Client: The target is the limonene-1,2-epoxide hydrolase domain-containing protein from Actinomycetes.

Target sequence: MSAADEASVLDFFSCWETNEVDRMMTFFTPDAEYIDVPLPHREPGTEAIRAHIAGTLDGLTLKIETLHIGSTADGVILTERIDYIGVKGSDAPDVALPVMGVMEMQGGRIAVWRDYFDVGFLEAGLGISLR

Starting minibinder: GPWRKGEVRTYELSIRFRSLAGNTHNLRARLPAKSKKAALSLLKFVFTQKESEIRDILREEAGGDLEGARAHAEEVVEELKKRKEAVAEKIERD

Co-folded model of the target and the binder:
């Protein structure tokens, strides 16, 4: 159960580099929530998740390096990652964003995904202001 | 005009709207960029972020009228799309 879920999560992360949005959506439950904890929250459901992922990958590149992955006794997946974020058309180095992630699994699919990270670090790295 | 080596041009996506609770919101994202392609890429990302922010604000300030707030969010997001296209046109002309 948790070993299979950990493998599924790692497979999902690998899809970000290849921009396989249709395949990425198969990893979520129909009512899943994808939460960037320090940012405005999206509506539940895969429609909002797809829009966010597709919109993000339209302008940015992502490569996810998982440093640690584990699971709790009740099957929650915990990750420590570096998310490398590039701007398409930019020669600037990728932003190496430290992220802590929590995934609640249901039937082998992601029901809730919460990411914790420093917004200021992201803004400074991308050279943008979101506020 | 053509971009000089090392030149930075700054673009802005902004929108003003009112919630159903009557609160006025002014949202902005600034995107300094060193190339046309990078500016367009950043614009796509900030648009997605501001759309989420609009929807979150309007949902939070729905005052019990979630259906009306959702309909209003679609109107405001449609205006944001028009503003995004105007910024994209400016980037293309520069």
């Amino acid at each position: 159960m948790s070993a299979a879920d950990e493998a599924s999560v790692l497979d999902f992360f690998s899809c970000w580099e290849t921009n396989e949005v249709d395949r990425m959506m198969t990893f979520f439950t129909p009512d899943a929530e994808y939460i960037d904890v320090p940012l405005p929250h999206r509506e539940p459901g895969t429609e909002a998740i797809r829009a966010h992922i597709a919109g993000t990958l339209d302008g940015l590149t992502l490569k996810i390096e998982t440093l640690h992955i584990g699971s709790t006794a009740d099957g929650v997946i915990l990750t420590e990652r570096i998310d490398y974020i590039g701007v398409k058309g930019s020669d600037a180095p990728d932003v190496a964003l430290p992220v802590m992630g929590v995934m609640e699994m249901q039937g082998g699919r992601i029901a809730v995904w919460r990411d914790y990270f420093d917004v200021g670090f992201l803004e400074a790295g991308l050279g943008i202001s979101l506020r | 005009g053509p971009w000089r080596k090392g030149e930075v041009r700054t673009y802005e996506l902004s929108i003003r709207f009112r919630s159903l609770a009557g609160n006025t919101h002014n949202l902005r994202a600034r995107l300094p960029a060193k190339s046309k392609k990078a500016a367009l890429s950043l614009l796509k990302f900030v648009f997605t972020q501001k759309e989420s922010e609009i929807r979150d604000i309007l949902r939070e300030e729905a005052g019990g009228d979630l259906e009306g707030a959702r309909a209003h969010a679609e109107e405001v997001v449609e205006e944001l799309k028009k503003r995004k296209e105007a910024v994209a046109e400016k980037i293309e002309r520069d």

Consultant: All structures and binding effects here are model predictions, and experiments might show something different.

Client: What happens when the binder's Ser41 goes to Asp?

Consultant: The modelled interaction gets far weaker, with no reliable bound arrangement. Ser41, in the binder's first helix, sits against the target's Gly59 and Lys88 and hydrogen-bonds to the Lys88 backbone. That snug spot probably cannot accommodate a larger, charged side chain.

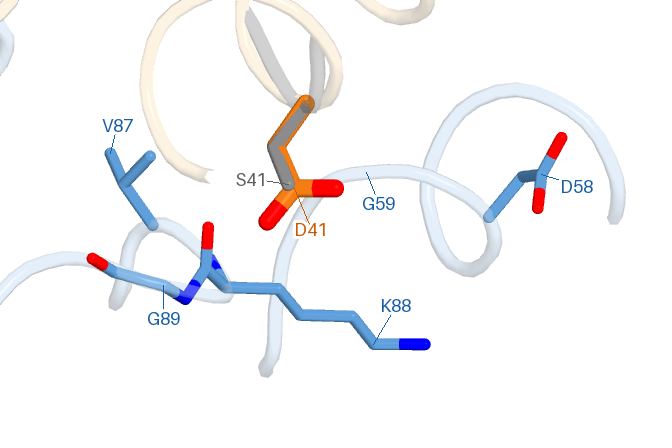
Ser41 to Asp, overlaid on the earlier pose near the target's Gly59 and Lys88, with the old side chain gray, the new one orange and target residues blue. Throughout, dashed lines are the polar contacts of just the one model drawn; some don't hold up in repeat predictions, and the text doesn't count them.

Client: And Gly63 to Leu?

Consultant: It is predicted to impair binding severely, leaving the placement uncertain. This loop glycine has no stable contact with the target, so contacts don't explain the loss. The loop may need a backbone shape that glycine adopts easily.

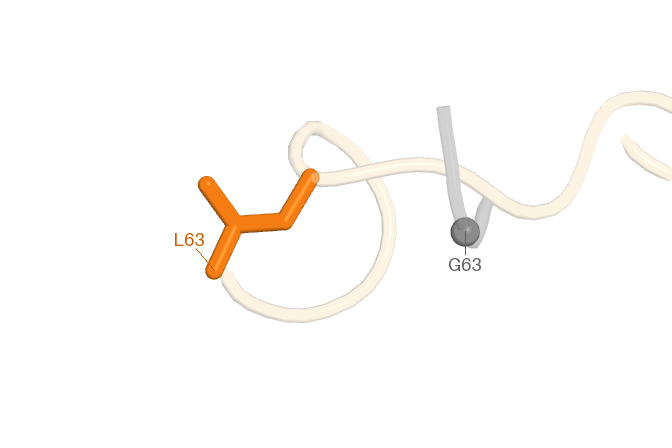
Gly63 to Leu, overlaid on the earlier pose, with no target residue close enough to show.

Client: What about Arg28 to Val, in the binder's second strand?

Consultant: Predicted binding hardly changes. Arg28 only grazes the target's tail, Ser129 to Arg131, and valine loses that touch. The backbone hydrogen bond from binder Arg30 to target Ser129 also goes, apparently at little net cost. The starting design remains the incumbent.

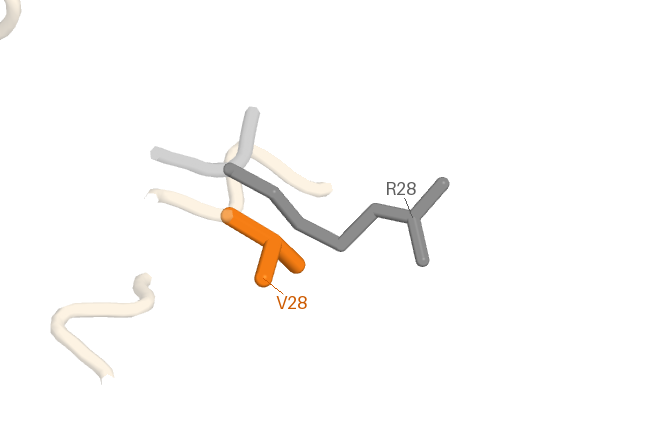
Arg28 to Val, with no target residue in range.

Client: Suppose we combine Pro32 to Ile, Lys37 to Arg, Gln49 to Glu and Glu53 to Pro.

Consultant: That set is predicted to impair binding greatly, and no dependable complex emerges. The original residues touch the target's Gly127, Gly89, Leu130 and Pro40, respectively. Proline could disrupt the binding helix, though no mutation can be blamed individually.

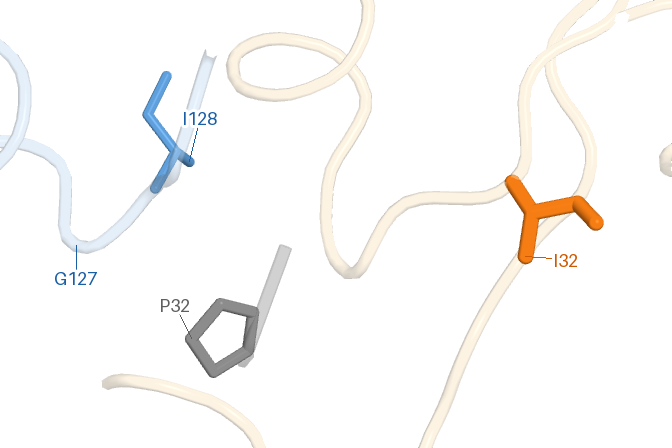
Pro32 to Ile, overlaid on the earlier pose beside the target's Gly127 and Ile128.

Client: How about Arg28 to Lys, Ser41 to Pro, Phe45 to Leu and Lys50 to Tyr?

Consultant: The modelled interaction becomes much weaker, without a credible docking position. In the incumbent, Phe45 nestles among the target's Leu60, Leu126 and Ile128, while Lys50 bonds to the backbone of target Leu130. Leucine may underfill that hydrophobic patch, and proline removes Ser41's hydroxyl while probably straining the helix.

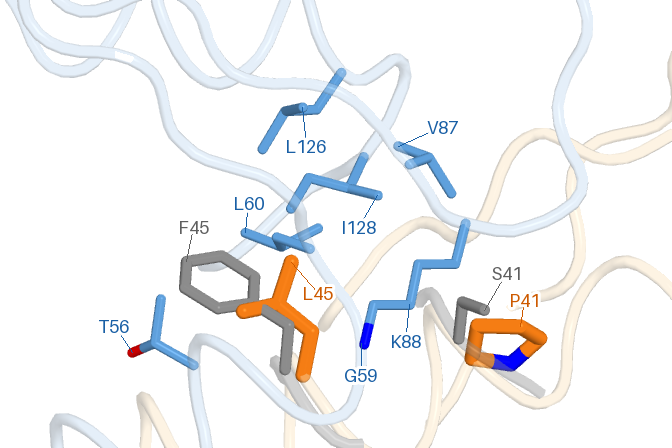
Phe45 to Leu and Ser41 to Pro, overlaid on the earlier pose near the target's Leu60, Lys88, Leu126 and Ile128.

Client: What comes of Lys37 to Glu, Asp56 to His, Glu78 to Ala and Arg83 to Glu?

Consultant: Together they are predicted to improve binding, and this design becomes the incumbent. His56 keeps the aspartate's contact with the target's Pro40 and adds a hydrogen bond to the backbone of target His41. Glu37 rests on target Gly89 as lysine did, and positions 78 and 83, in the binder's second helix, make no lasting contact. The new bond could help, but this design cannot separate the contributions.

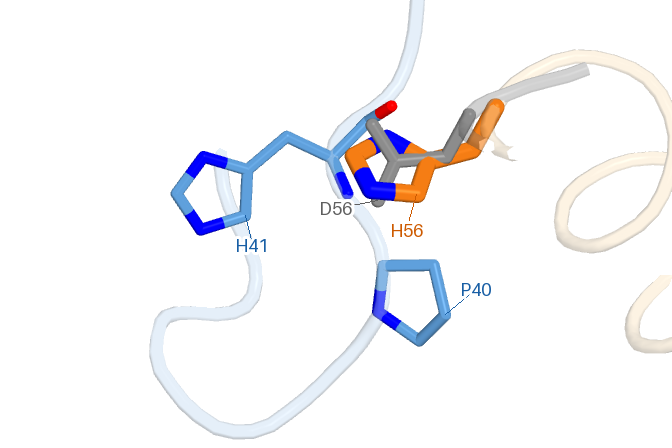
Asp56 to His beside the target's Pro40 and His41.

Client: From there, what does His56 to Phe do?

Consultant: The modelled interaction holds about level. Phenylalanine gives up the hydrogen bond but lies against the target's Pro40 and His41. Either ring packing compensates or that bond matters little. His56 stays.

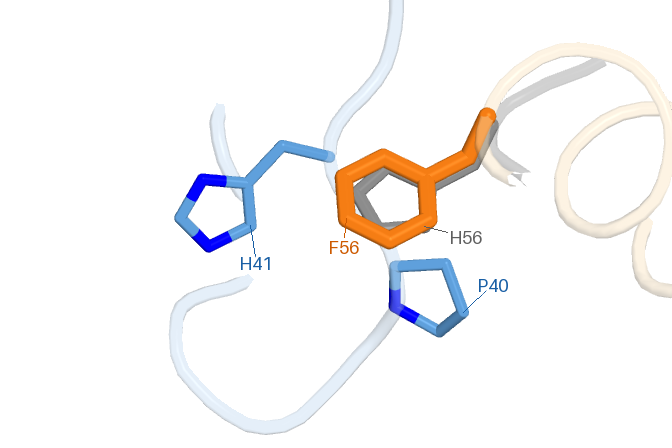
His56 to Phe next to the target's Pro40 and His41.

Client: Take Ala38 to Val, Lys44 to Glu, Thr48 to Lys and Lys50 to Val.

Consultant: Predicted binding drops sharply. Lys44's salt bridge with the target's Asp58 gives way to a close pairing of negative charges, a plausible cause, though not an isolated one. Val38 and Lys48 retain contact with the target's Ser90 and Gly55, respectively, while Val50 no longer reaches its tail.

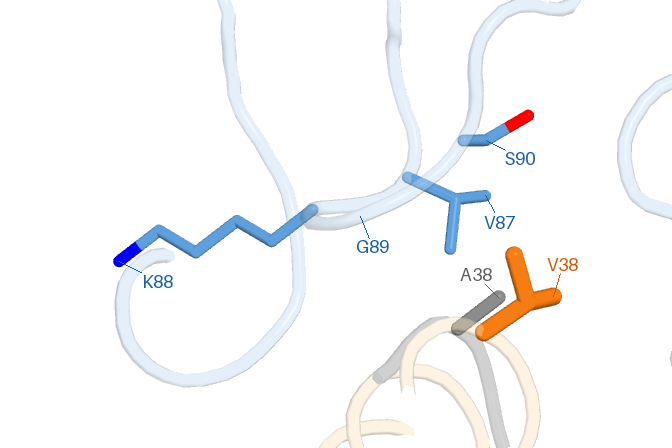
Ala38 to Val by the target's Val87, Lys88, Gly89 and Ser90.

Client: And Glu37 to Lys, Val46 to Ile, Thr48 to Ala and His56 to Gln?

Consultant: A large weakening of the modelled interaction follows. Ala48 loses threonine's contact with the target's Gly55, and Lys37 brings positive charge against target Lys88. Yet Ile46 still meets target Ile128, and Gln56 preserves the bond to target His41. These modest shifts don't clearly explain so large a loss.

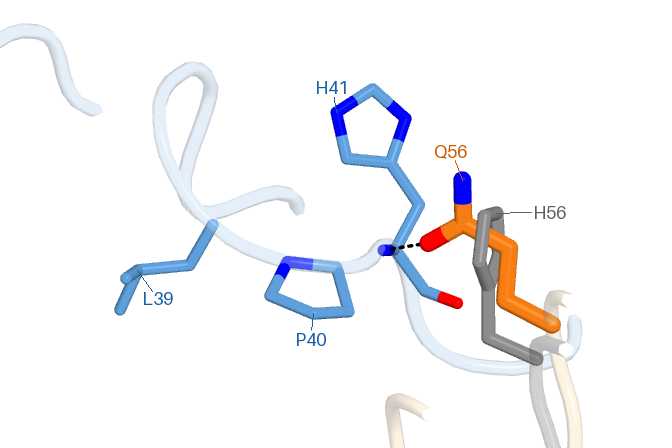
His56 to Gln near the target's Leu39, Pro40 and His41.

Client: What about Leu31 to Val, Gln49 to Tyr, Glu53 to Trp and His56 to Thr?

Consultant: They are predicted to impair binding heavily, despite new contacts. Tyr49 hydrogen-bonds to the target's Asp36 and presses on its Leu39, His52 and Leu130. Trp53 adds contacts with the target's tail, and Thr56 keeps the bond to target His41. Val31 loses a faint touch on target Ile128, and binder Arg59 stops packing against target Glu43. The cause is unclear, but a busier interface need not score as a stronger one.

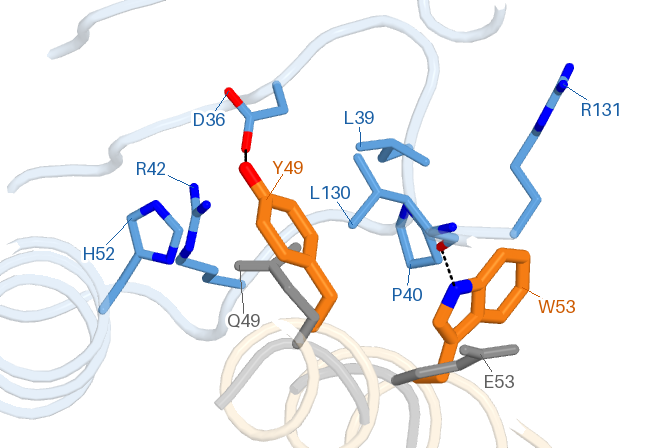
Gln49 to Tyr and Glu53 to Trp among the target's Asp36, Leu39, Pro40, His52, Leu130 and Arg131.

Client: How does Arg30 to Tyr fare?

Consultant: Predicted binding is essentially unchanged, so Arg30 stays. Both residues merely brush the target's Gly127 and Ile128, suggesting that this strand side chain contributes little.

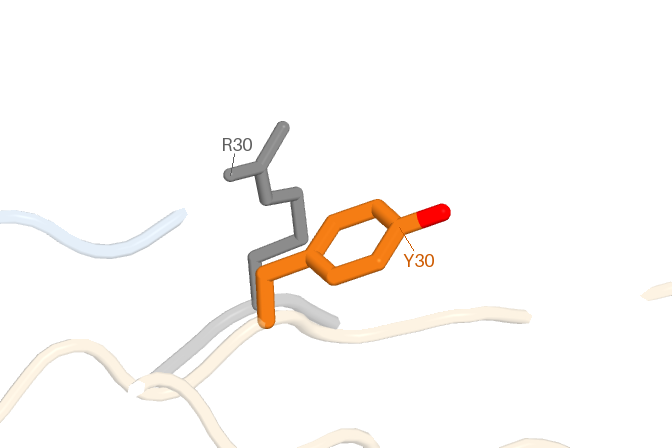
Arg30 to Tyr, with no target residue near enough to draw.

Client: What if Pro32 goes to Ser, Leu42 to Trp, Lys50 to Met and His56 to Trp?

Consultant: The modelled interaction gets much weaker, and the binder has no trustworthy placement. Leu42 ordinarily fits against the target's Val87 and Ile128, where tryptophan may be too bulky. The other mutations alter positions facing the target's Gly127, tail and Pro40, so that remains a guess.

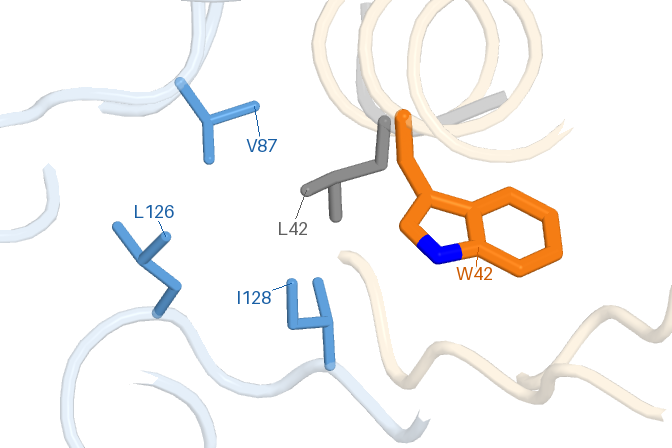
Leu42 to Trp near the target's Val87, Leu126 and Ile128.

Client: And His56 to Trp alone?

Consultant: It makes no appreciable difference to predicted binding. Tryptophan trades the target's Pro40 and the hydrogen bond for packing against its His41 and Arg42, while binder Arg59 loses its bonds to target His41 and Glu43. His56 stays, but the site evidently has room for large rings, and this mutation alone doesn't account for the previous loss.

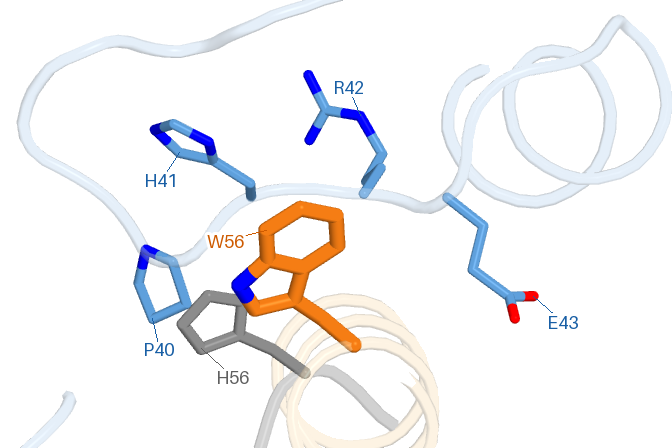
His56 to Trp alongside the target's Pro40, His41, Arg42 and Glu43.

Client: Consider Ser35 to Ala, Ala38 to Asp, Phe45 to Lys and Gln49 to Glu.

Consultant: Binding is predicted to suffer badly, with no convincing complex. Lysine would put a charge where Phe45 meets the target's Thr56, Leu60, Ile128 and Leu130, which is probably costly. Ala35 also lacks the hydroxyl for bonding to the backbone of target Gly89, and the new acids replace residues near target Ser90 and Leu130.

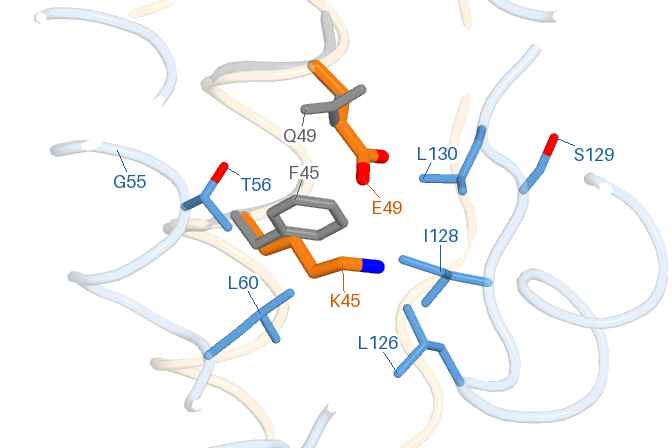
Phe45 to Lys and Gln49 to Glu, overlaid on the earlier pose near the target's Thr56, Leu60, Ile128 and Leu130.

Client: What about Glu37 to Phe, Ala38 to Val, Ser41 to Gly and Glu53 to Arg?

Consultant: The modelled interaction comes out far weaker. Gly41 loses serine's bond to the target's Lys88, and Phe37 only skims that loop, though Val38 adds contact with target Val87 and Arg53 stays on target Pro40. The binder's Ser35, His56 and Arg59 also lose their hydrogen bonds to the target backbone, suggesting that the helix sits less well at both ends.

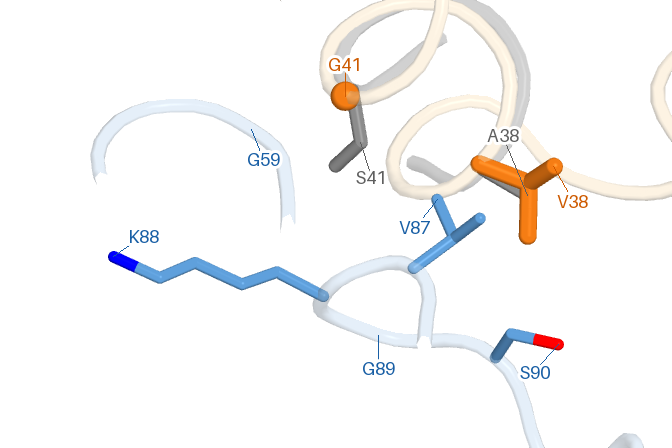
Ala38 to Val and Ser41 to Gly near the target's Gly59, Val87, Lys88 and Ser90.

Client: How does Val46 to Arg turn out?

Consultant: It is predicted to impair binding. Arginine bonds to the backbone of the target's Ser129 and touches its Leu130, but both this position and binder Phe45 lose target Ile128. The polar gain seems not to repay the lost hydrophobic packing.

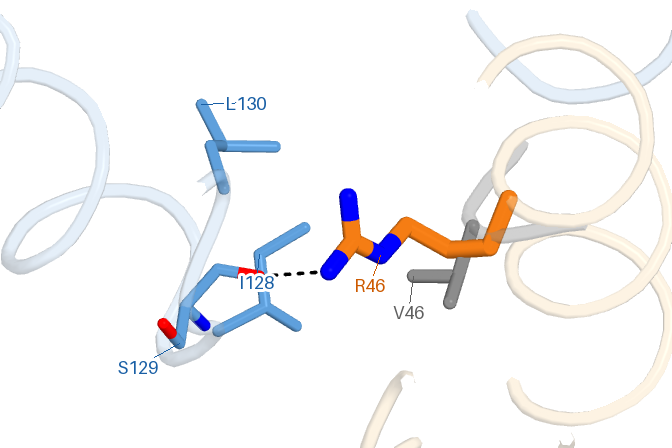
Val46 to Arg beside the target's Ile128, Ser129 and Leu130.

Client: And Pro32 to Ala?

Consultant: The modelled interaction gets stronger, making this the incumbent. Proline only rests against the target's Gly127, whereas alanine forms a backbone-to-backbone hydrogen bond with it, and binder Arg30 regains its backbone bond to target Ser129. Alanine has the amide hydrogen that proline lacks, which probably lets the strand pair with the target's tail. Isoleucine and serine have it too, but other mutations in those designs obscure their effects.

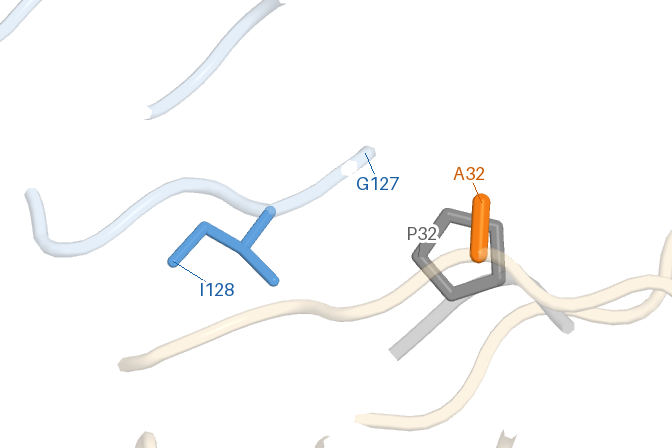
Pro32 to Ala next to the target's Gly127 and Ile128.

Client: What does Glu37 to Thr do to that design?

Consultant: Predicted binding stays about the same. Threonine leans on the target's Gly89 just as glutamate does, so negative charge appears unnecessary here. The incumbent keeps Glu37.

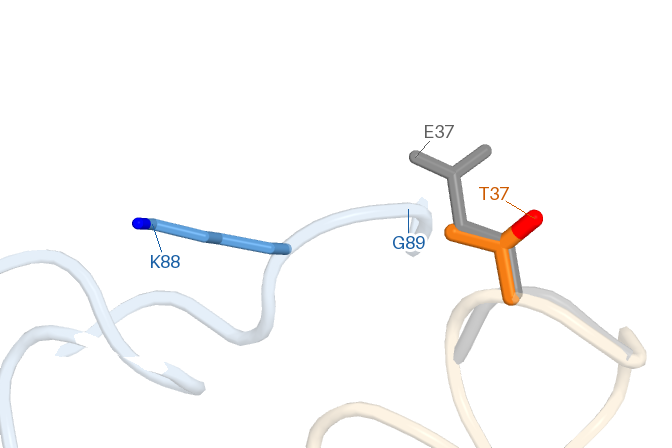
Glu37 to Thr by the target's Lys88 and Gly89.

Client: And Glu37 to Asn?

Consultant: The modelled interaction is little changed. Asparagine makes only glancing contact with the target's Lys88 and Gly89, suggesting that close packing at this position matters little.

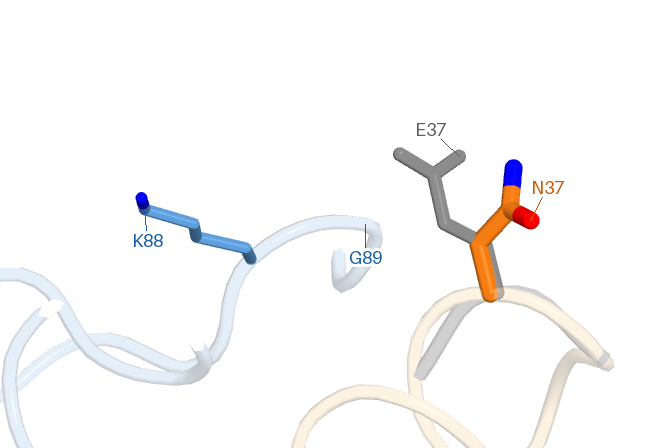
Glu37 to Asn near the target's Lys88 and Gly89.

Client: Which design is best overall?

Consultant: The one carrying Pro32 to Ala, Lys37 to Glu, Asp56 to His, Glu78 to Ala and Arg83 to Glu. Its interface is confidently modelled, and it is predicted to bind far better than the start.

Final sequence: GPWRKGEVRTYELSIRFRSLAGNTHNLRARLAAKSKEAALSLLKFVFTQKESEIRHILREEAGGDLEGARAHAEEVVAELKKEKEAVAEKIERD

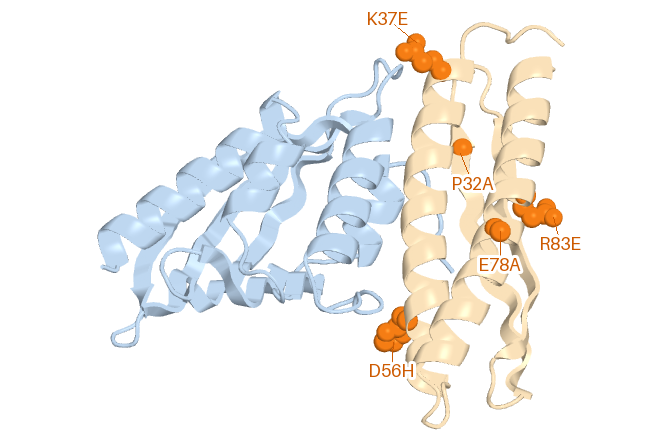
The final complex, with the target pale blue, the binder pale orange and side chains that differ from the start as orange spheres.

Client: So what does this target want from a binder?

Consultant: The predictions favor a helix with hydrophobic side chains at its center: the binder's Leu42, Phe45 and Val46, covering the target's Leu60, Val87, Leu126, Ile128 and Leu130. Beside it, they favor a strand that bonds to the backbone of target Gly127 and Ser129, with alanine rather than proline at binder position 32.

Polar contacts surround that core. The binder's small Ser35 and Ser41 bond to the backbone of target Gly89 and Lys88, its positive Lys44 pairs with target Asp58, and its Lys50 and Arg59 reach the backbone of target Leu130 and His41. Binder position 56 accepts histidine, phenylalanine or tryptophan, and positions 28, 30 and 37 tolerate some variety.

The predictions disfavor aspartate at binder position 41, arginine at 46 and leucine in place of Gly63. Less certainly, since the evidence comes from combined mutations, they argue against proline within the helix, extra bulk at 42, negative charge at 44 and any charge at 45.